User: The target is a bacterial thioredoxin domain-containing protein.

Target sequence: MACKQSESDTRGGFSPPIGKHMQMVQFELTSLTDNVVLDSKKLEGQVLLVTFFATWCPPCIQEIPTLIALQDFYKEKAFSVVAFSVDEGDPAALYKLIEKYGINYPVLLADLEIARGFGGVSGIPVTFLVNRKGEIVKKYLGYVEHDVLEEEIKQMIPAG

Starting minibinder: QTLEEEIEEMEELLEKYPGRNEEFYFRFRILKEFYEYVKYLQEQGDEEAEEEWKQFLKEFKKYKKKWKKIKKKILKEIKEKKKKKKQ

Folding the sequences together gives this model.
Amino acid sequence: MACKQSESDTRGGFSPPIGKHMQMVQFELTSLTDNVVLDSKKLEGQVLLVTFFATWCPPCIQEIPTLIALQDFYKEKAFSVVAFSVDEGDPAALYKLIEKYGINYPVLLADLEIARGFGGVSGIPVTFLVNRKGEIVKKYLGYVEHDVLEEEIKQMIPAG
Amino acid sequence: QTLEEEIEEMEELLEKYPGRNEEFYFRFRILKEFYEYVKYLQEQGDEEAEEEWKQFLKEFKKYKKKWKKIKKKILKEIKEKKKKKKQ
């Protein structure tokens, strides 16, 4: 289940996914993509697609082309992908993955505080949409199709 | 001791004696869900189960190395509590 798309009720459980809108946790973490510190305050005002993943998680790997495409498509908009790895130990596998796929979005090492800040993480992949006010407004368990993500992001970014 | 018994032991001890091992336990729980997923694939005769099992074993090996130290510390703390309670 952790590495497989869930067949949960997406109409009732995900669309108004959190009864109260949580504020995204603040963080200051080095991105492995460019080895630059990413301060979450720099993400304020942007729509964020936040995902938790691991290099050993096959459906997580399957999502990477989608994440790259979304990051590239919205690169001049108020949008960013933010990926939190739950890999244990040496980040060598993460660096290899970044190079192999040409990952163009921040890749950060998650800790328990980060996971708790998103309401807890027990299975991966898990994806959160964060609106421009920093509120977590949607949660997806398991693999998510490109079209589903793109439809939601399009509605959250101002036209024009 | 079987792999399943090792996983159950790790979960039981880390849940009961979390101490400063919450980061390790957090990641272990996620890996345990992957283990359950691979078991499901094996039961279904899925052709990917063999490769997924190899990936699980490789990652679990990292956890076993850390677990040896954590378990030793947990058992030592249990022994010390018994001594103090006896006094």

All structures and binding changes here are computed, not measured in the lab.

Is the candidate with R29H, E52A, Q55E and K62E predicted to be a stronger binder?

Advisor: No, it is predicted to be far weaker, with no reliable bound structure. Originally, binder E52 rests on target P58, while R29, Q55 and K62 graze target S122, W56/P58 and E88, respectively. E62 might repel E88, but no swap is isolated.

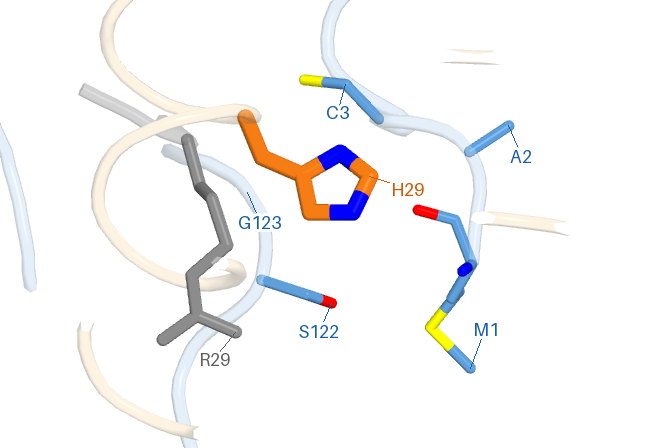
R29H near target S122 and G123, with the old side chain gray, the new one orange and target residues blue. Only one of the repeated predictions is pictured each time, with dashes for its possible hydrogen bonds; the text goes by what most predictions agree on, which may be fewer bonds.

User: Does R27K hurt predicted binding?

Advisor: Yes, predicted binding suffers. On binder helix 2, R27 lies against target E88 and hydrogen-bonds to the A110 backbone. Lysine trades these for an E88 salt bridge, and binder K62 gains a bond to that residue's backbone. Losing the A110 bond may outweigh both gains.

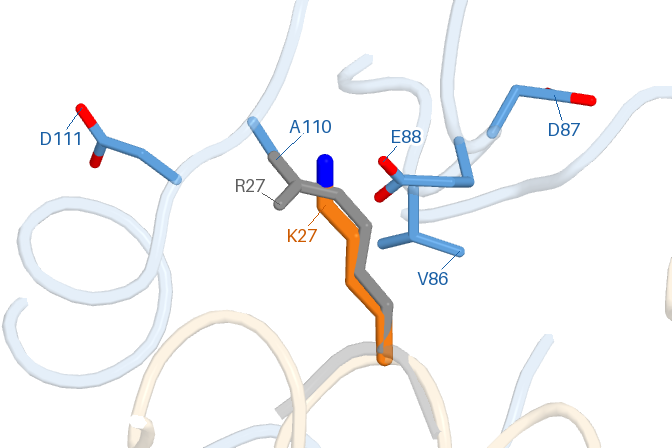
R27K beside target E88 and A110.

User: Would E23R with R27N be predicted to bind more weakly or more strongly than the best design so far?

Advisor: Much more weakly, according to the prediction. Binder E23 touches target D111 and bonds to the L112 backbone. Arginine could relieve repulsion from D111, but asparagine may be too short to replace R27. No dependable complex emerges to check either idea.

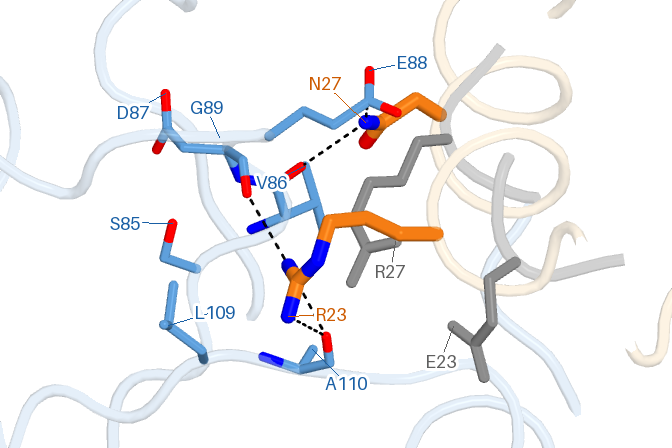
E23R and R27N near target E88 and A110.

User: How should E33L with E59D rank?

Advisor: Far below the starting design in predicted binding, with its placement uncertain. Binder E33 contacts target A2, and E59 contacts target W56. Aspartate keeps the negative charge near target D87 with less reach, though either swap could be responsible.

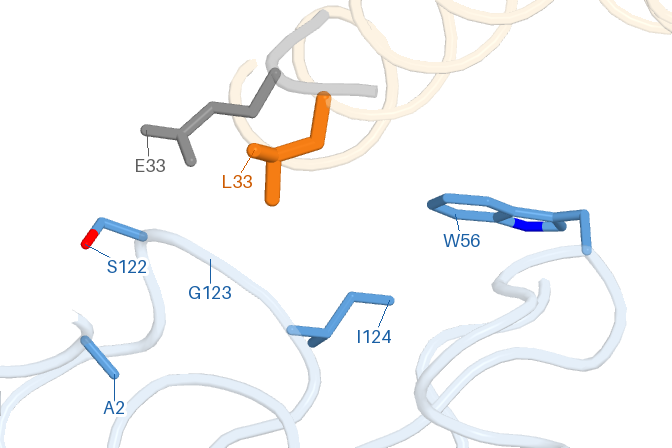
E33L near target A2 and S122.

User: How does Q55I change predicted affinity?

Advisor: It raises the computed affinity, so I55 is carried forward. On binder helix 3, glutamine only brushes target W56 and P58, whereas isoleucine packs against both. A branched hydrocarbon likely suits those rings better than a polar amide. Binder R27 also gains a hydrogen bond to the target's D87 backbone.

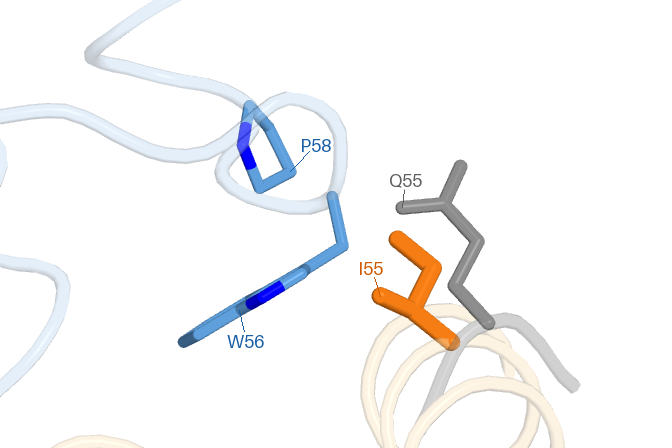
Q55I beside target W56 and P58.

User: Judge F24V, F34Q, Y37E and K66E together: does modelled binding drop?

Advisor: Yes, it drops sharply in the prediction, leaving no trustworthy complex. Binder F24 and F34 lie against target E88 and W56, respectively, while Y37 has no stable contact. Reversing K66's charge would sacrifice its salt bridge to E88, one plausible cause among several.

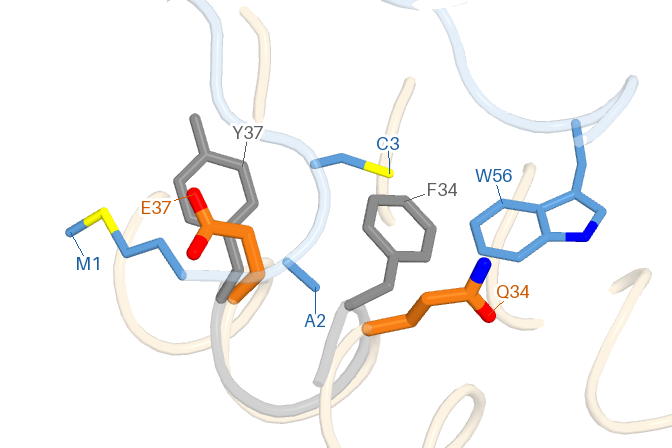
F34Q and Y37E near target C3 and W56, overlaid on the earlier design's pose.

User: Is the candidate with E23N, F26A, E33K and Y37R expected to be a stronger binder?

Advisor: No, it is expected to be much weaker, and its docking is unresolved. Binder F26 nestles among target V86, D111, L112 and A115, a largely nonpolar patch that alanine could hardly fill. The other swaps, including those at binder contacts with target L112 and S122, may contribute.

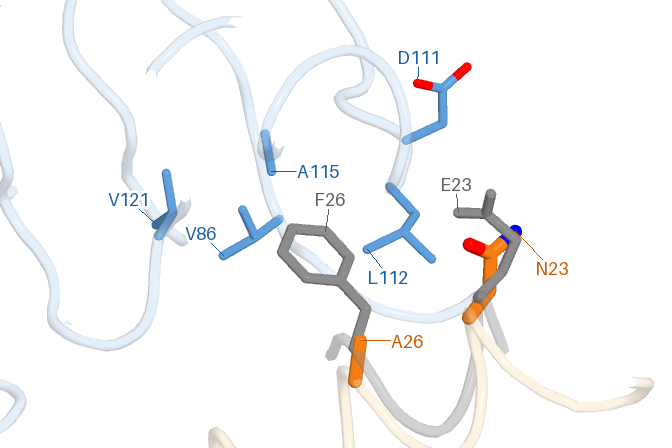
F26A and E23N near target V86, L112 and A115, overlaid on the earlier design's pose.

User: Do E23R, F24N, R27N and Y63R together hurt computed binding?

Advisor: Yes, predicted binding suffers badly, with no credible placement. Binder F24, R27 and Y63 all flank target E88, so much of its surrounding packing changes at once. The E23R and R27N pair has also fared poorly without the other swaps.

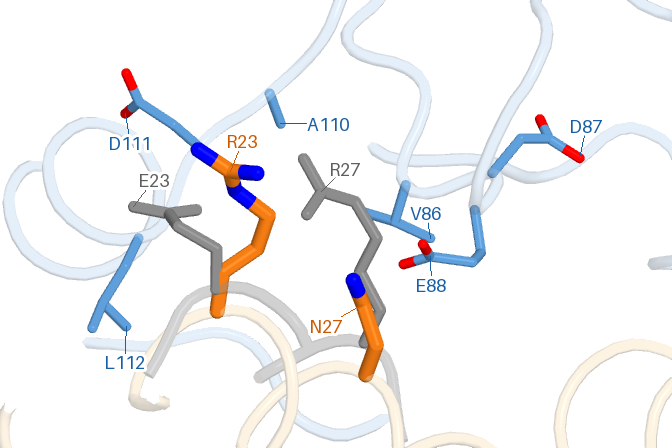
R27N and E23R near target E88 and D111, overlaid on the earlier design's pose.

User: Would F34L with Y63Q be expected to bind more weakly or more strongly?

Advisor: Far more weakly, as modelled, and the new contacts are uncertain. Binder F34 meets target W56, and Y63 meets target E88. Both swaps remove broad aromatic faces, which may cost packing.

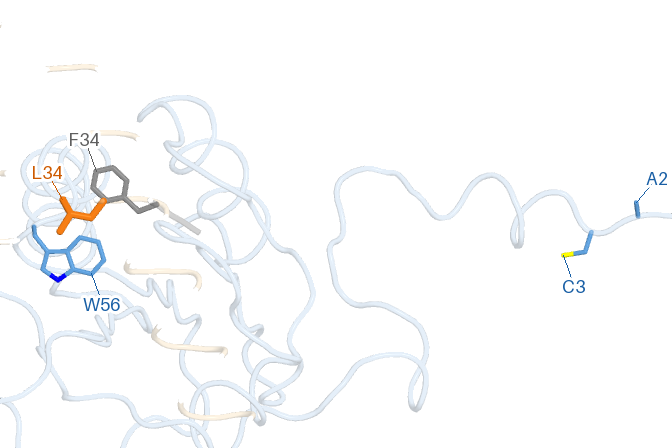
F34L near target W56.

User: How should E23N, R27K, E33S and E43S together rank?

Advisor: Above the best design so far in predicted binding, so all are kept. Binder N23 retains the hydrogen bond to target L112 without placing a negative charge beside D111. K27 loses the bond to target A110, but keeps that to D87 and salt-bridges E88. S33 leaves target S122 to bond with the M1 and A2 backbone, while position 43 remains out of contact. Binder E59 also gains a hydrogen bond to target W56.

Since R27K alone is unfavorable in the starting design, context apparently matters, and no single swap earns the credit.

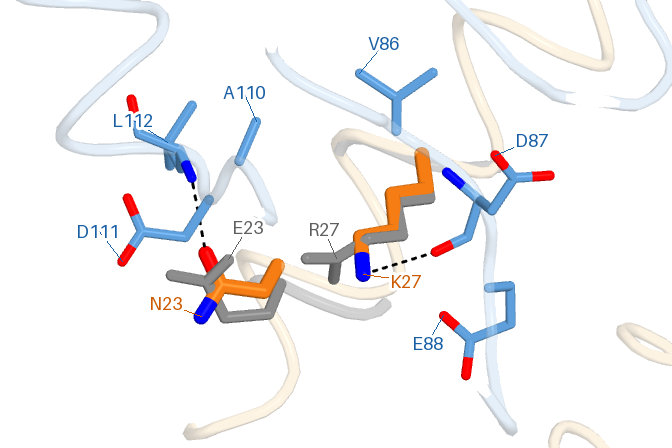
R27K and E23N near target D87, E88, D111 and L112.

User: How do K16Y and K85P change predicted affinity?

Advisor: They leave it about the same in the prediction, and neither is kept. These positions, on binder helices 1 and 3, make no lasting target contact before or after.

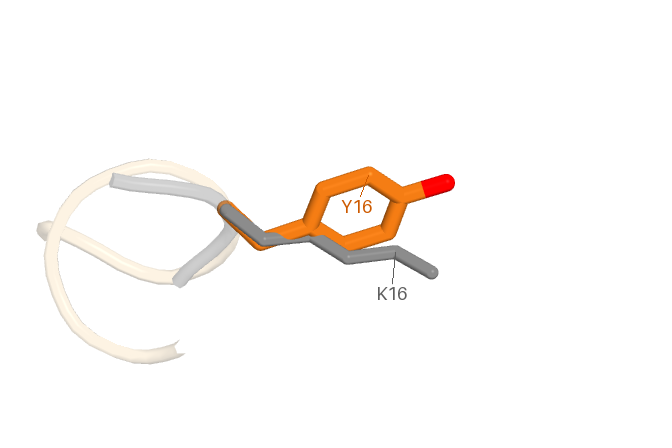
K16Y, with no target residue close enough to draw.

User: Judge F24I with L31I: does modelled binding drop?

Advisor: Yes, it drops steeply in the prediction, with no convincing bound arrangement. Binder F24 only skims target E88, while L31 sits against target W56. Isoleucine branches nearer the backbone, which might disturb that fit or the helix itself.

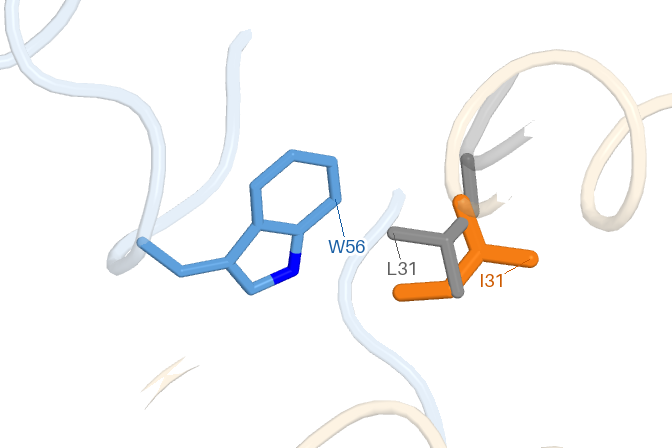
L31I beside target W56.

User: Is the Y63L candidate expected to be a stronger binder?

Advisor: No, it is predicted to be far weaker. Binder Y63 rests against target E88, but leucine makes no consistent contact. Binder I55 also loses target P58, and E59 loses its bond to target W56. New contacts with target R116 and V121 apparently fail to compensate. The tyrosine may help position helix 3.

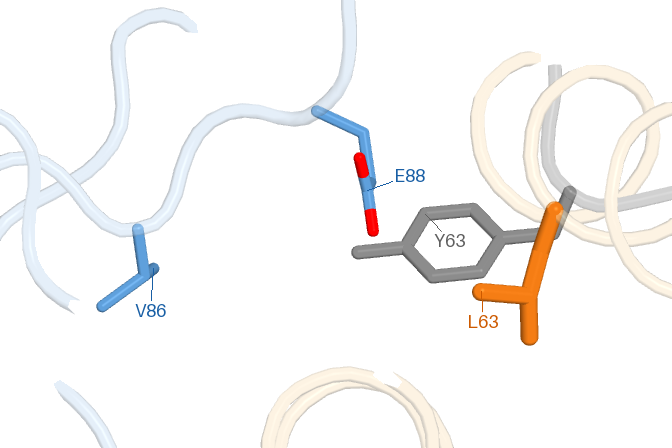
Y63L near target V86 and E88.

User: Does E11D with E52Y hurt computed binding?

Advisor: No, it is predicted to help, and both swaps are carried forward. Binder E52 by now scarcely reaches target P58, whereas tyrosine packs on it, and binder F24 settles against target E88. Aromatic rings pair well with proline, and position 11 stays out of contact, so Y52 is the likelier cause, though it is not tested alone.

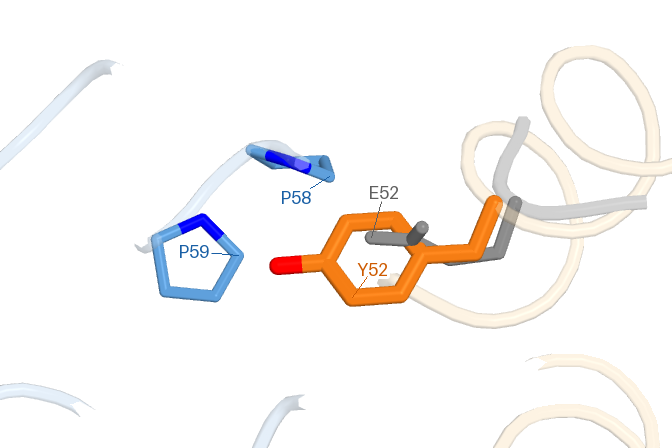
E52Y beside target P58 and P59.

User: Would E59L be predicted to bind more weakly or more strongly?

Advisor: More weakly in the prediction, so E59 stays. Leucine still touches target W56 and removes the like charge near target D87, but binder F24 and L31 lose their contacts with target E88 and W56. The swap may shift how the helices sit.

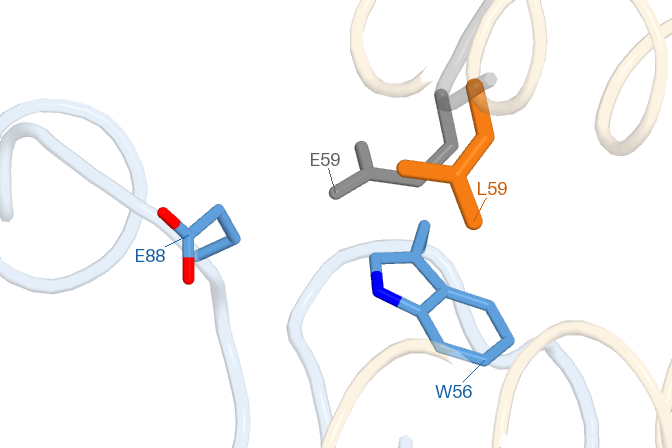
E59L near target W56 and E88.

User: Which design is best overall, and what does this target want?

Advisor: The best combines E11D, E23N, R27K, E33S, E43S, E52Y and Q55I, and is predicted to bind far better than the start.

Final sequence: QTLEEEIEEMDELLEKYPGRNENFYFKFRILKSFYEYVKYLQSQGDEEAEEYWKIFLKEFKKYKKKWKKIKKKILKEIKEKKKKKKQ

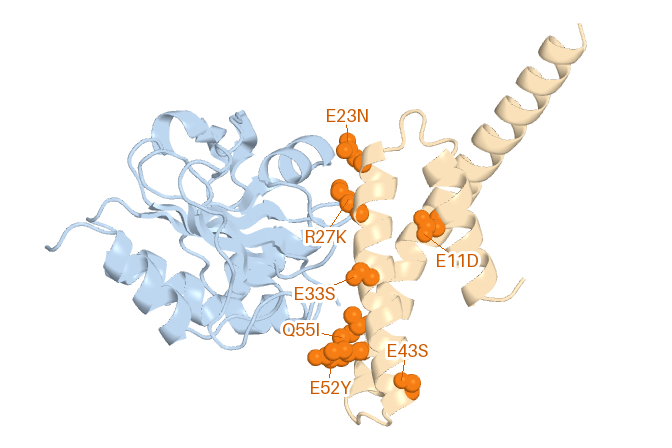
The final complex, with the target pale blue, the binder pale orange and changed side chains as orange spheres.

The predictions favor nonpolar cover for target W56 and P58, supplied by binder I30, L31, F34, Y52 and I55. Isoleucine at 55 is the clearest individual gain. Binder F26 fills the patch around target V86, L112 and A115.

Around target D87 and E88, they favor positive side chains at binder 27 and 66, with aromatic rings at 24 and 63. Neutral N23 suits the spot beside target D111 while bonding to the L112 backbone. Only position 63's ring is tested by removing it alone.

They disfavor leucine at binder 63 or 59, so added hydrophobicity is no general remedy. Grouped swaps also caution against shrinking F26 or F34, shortening position 27 to asparagine, or placing acids near target E88.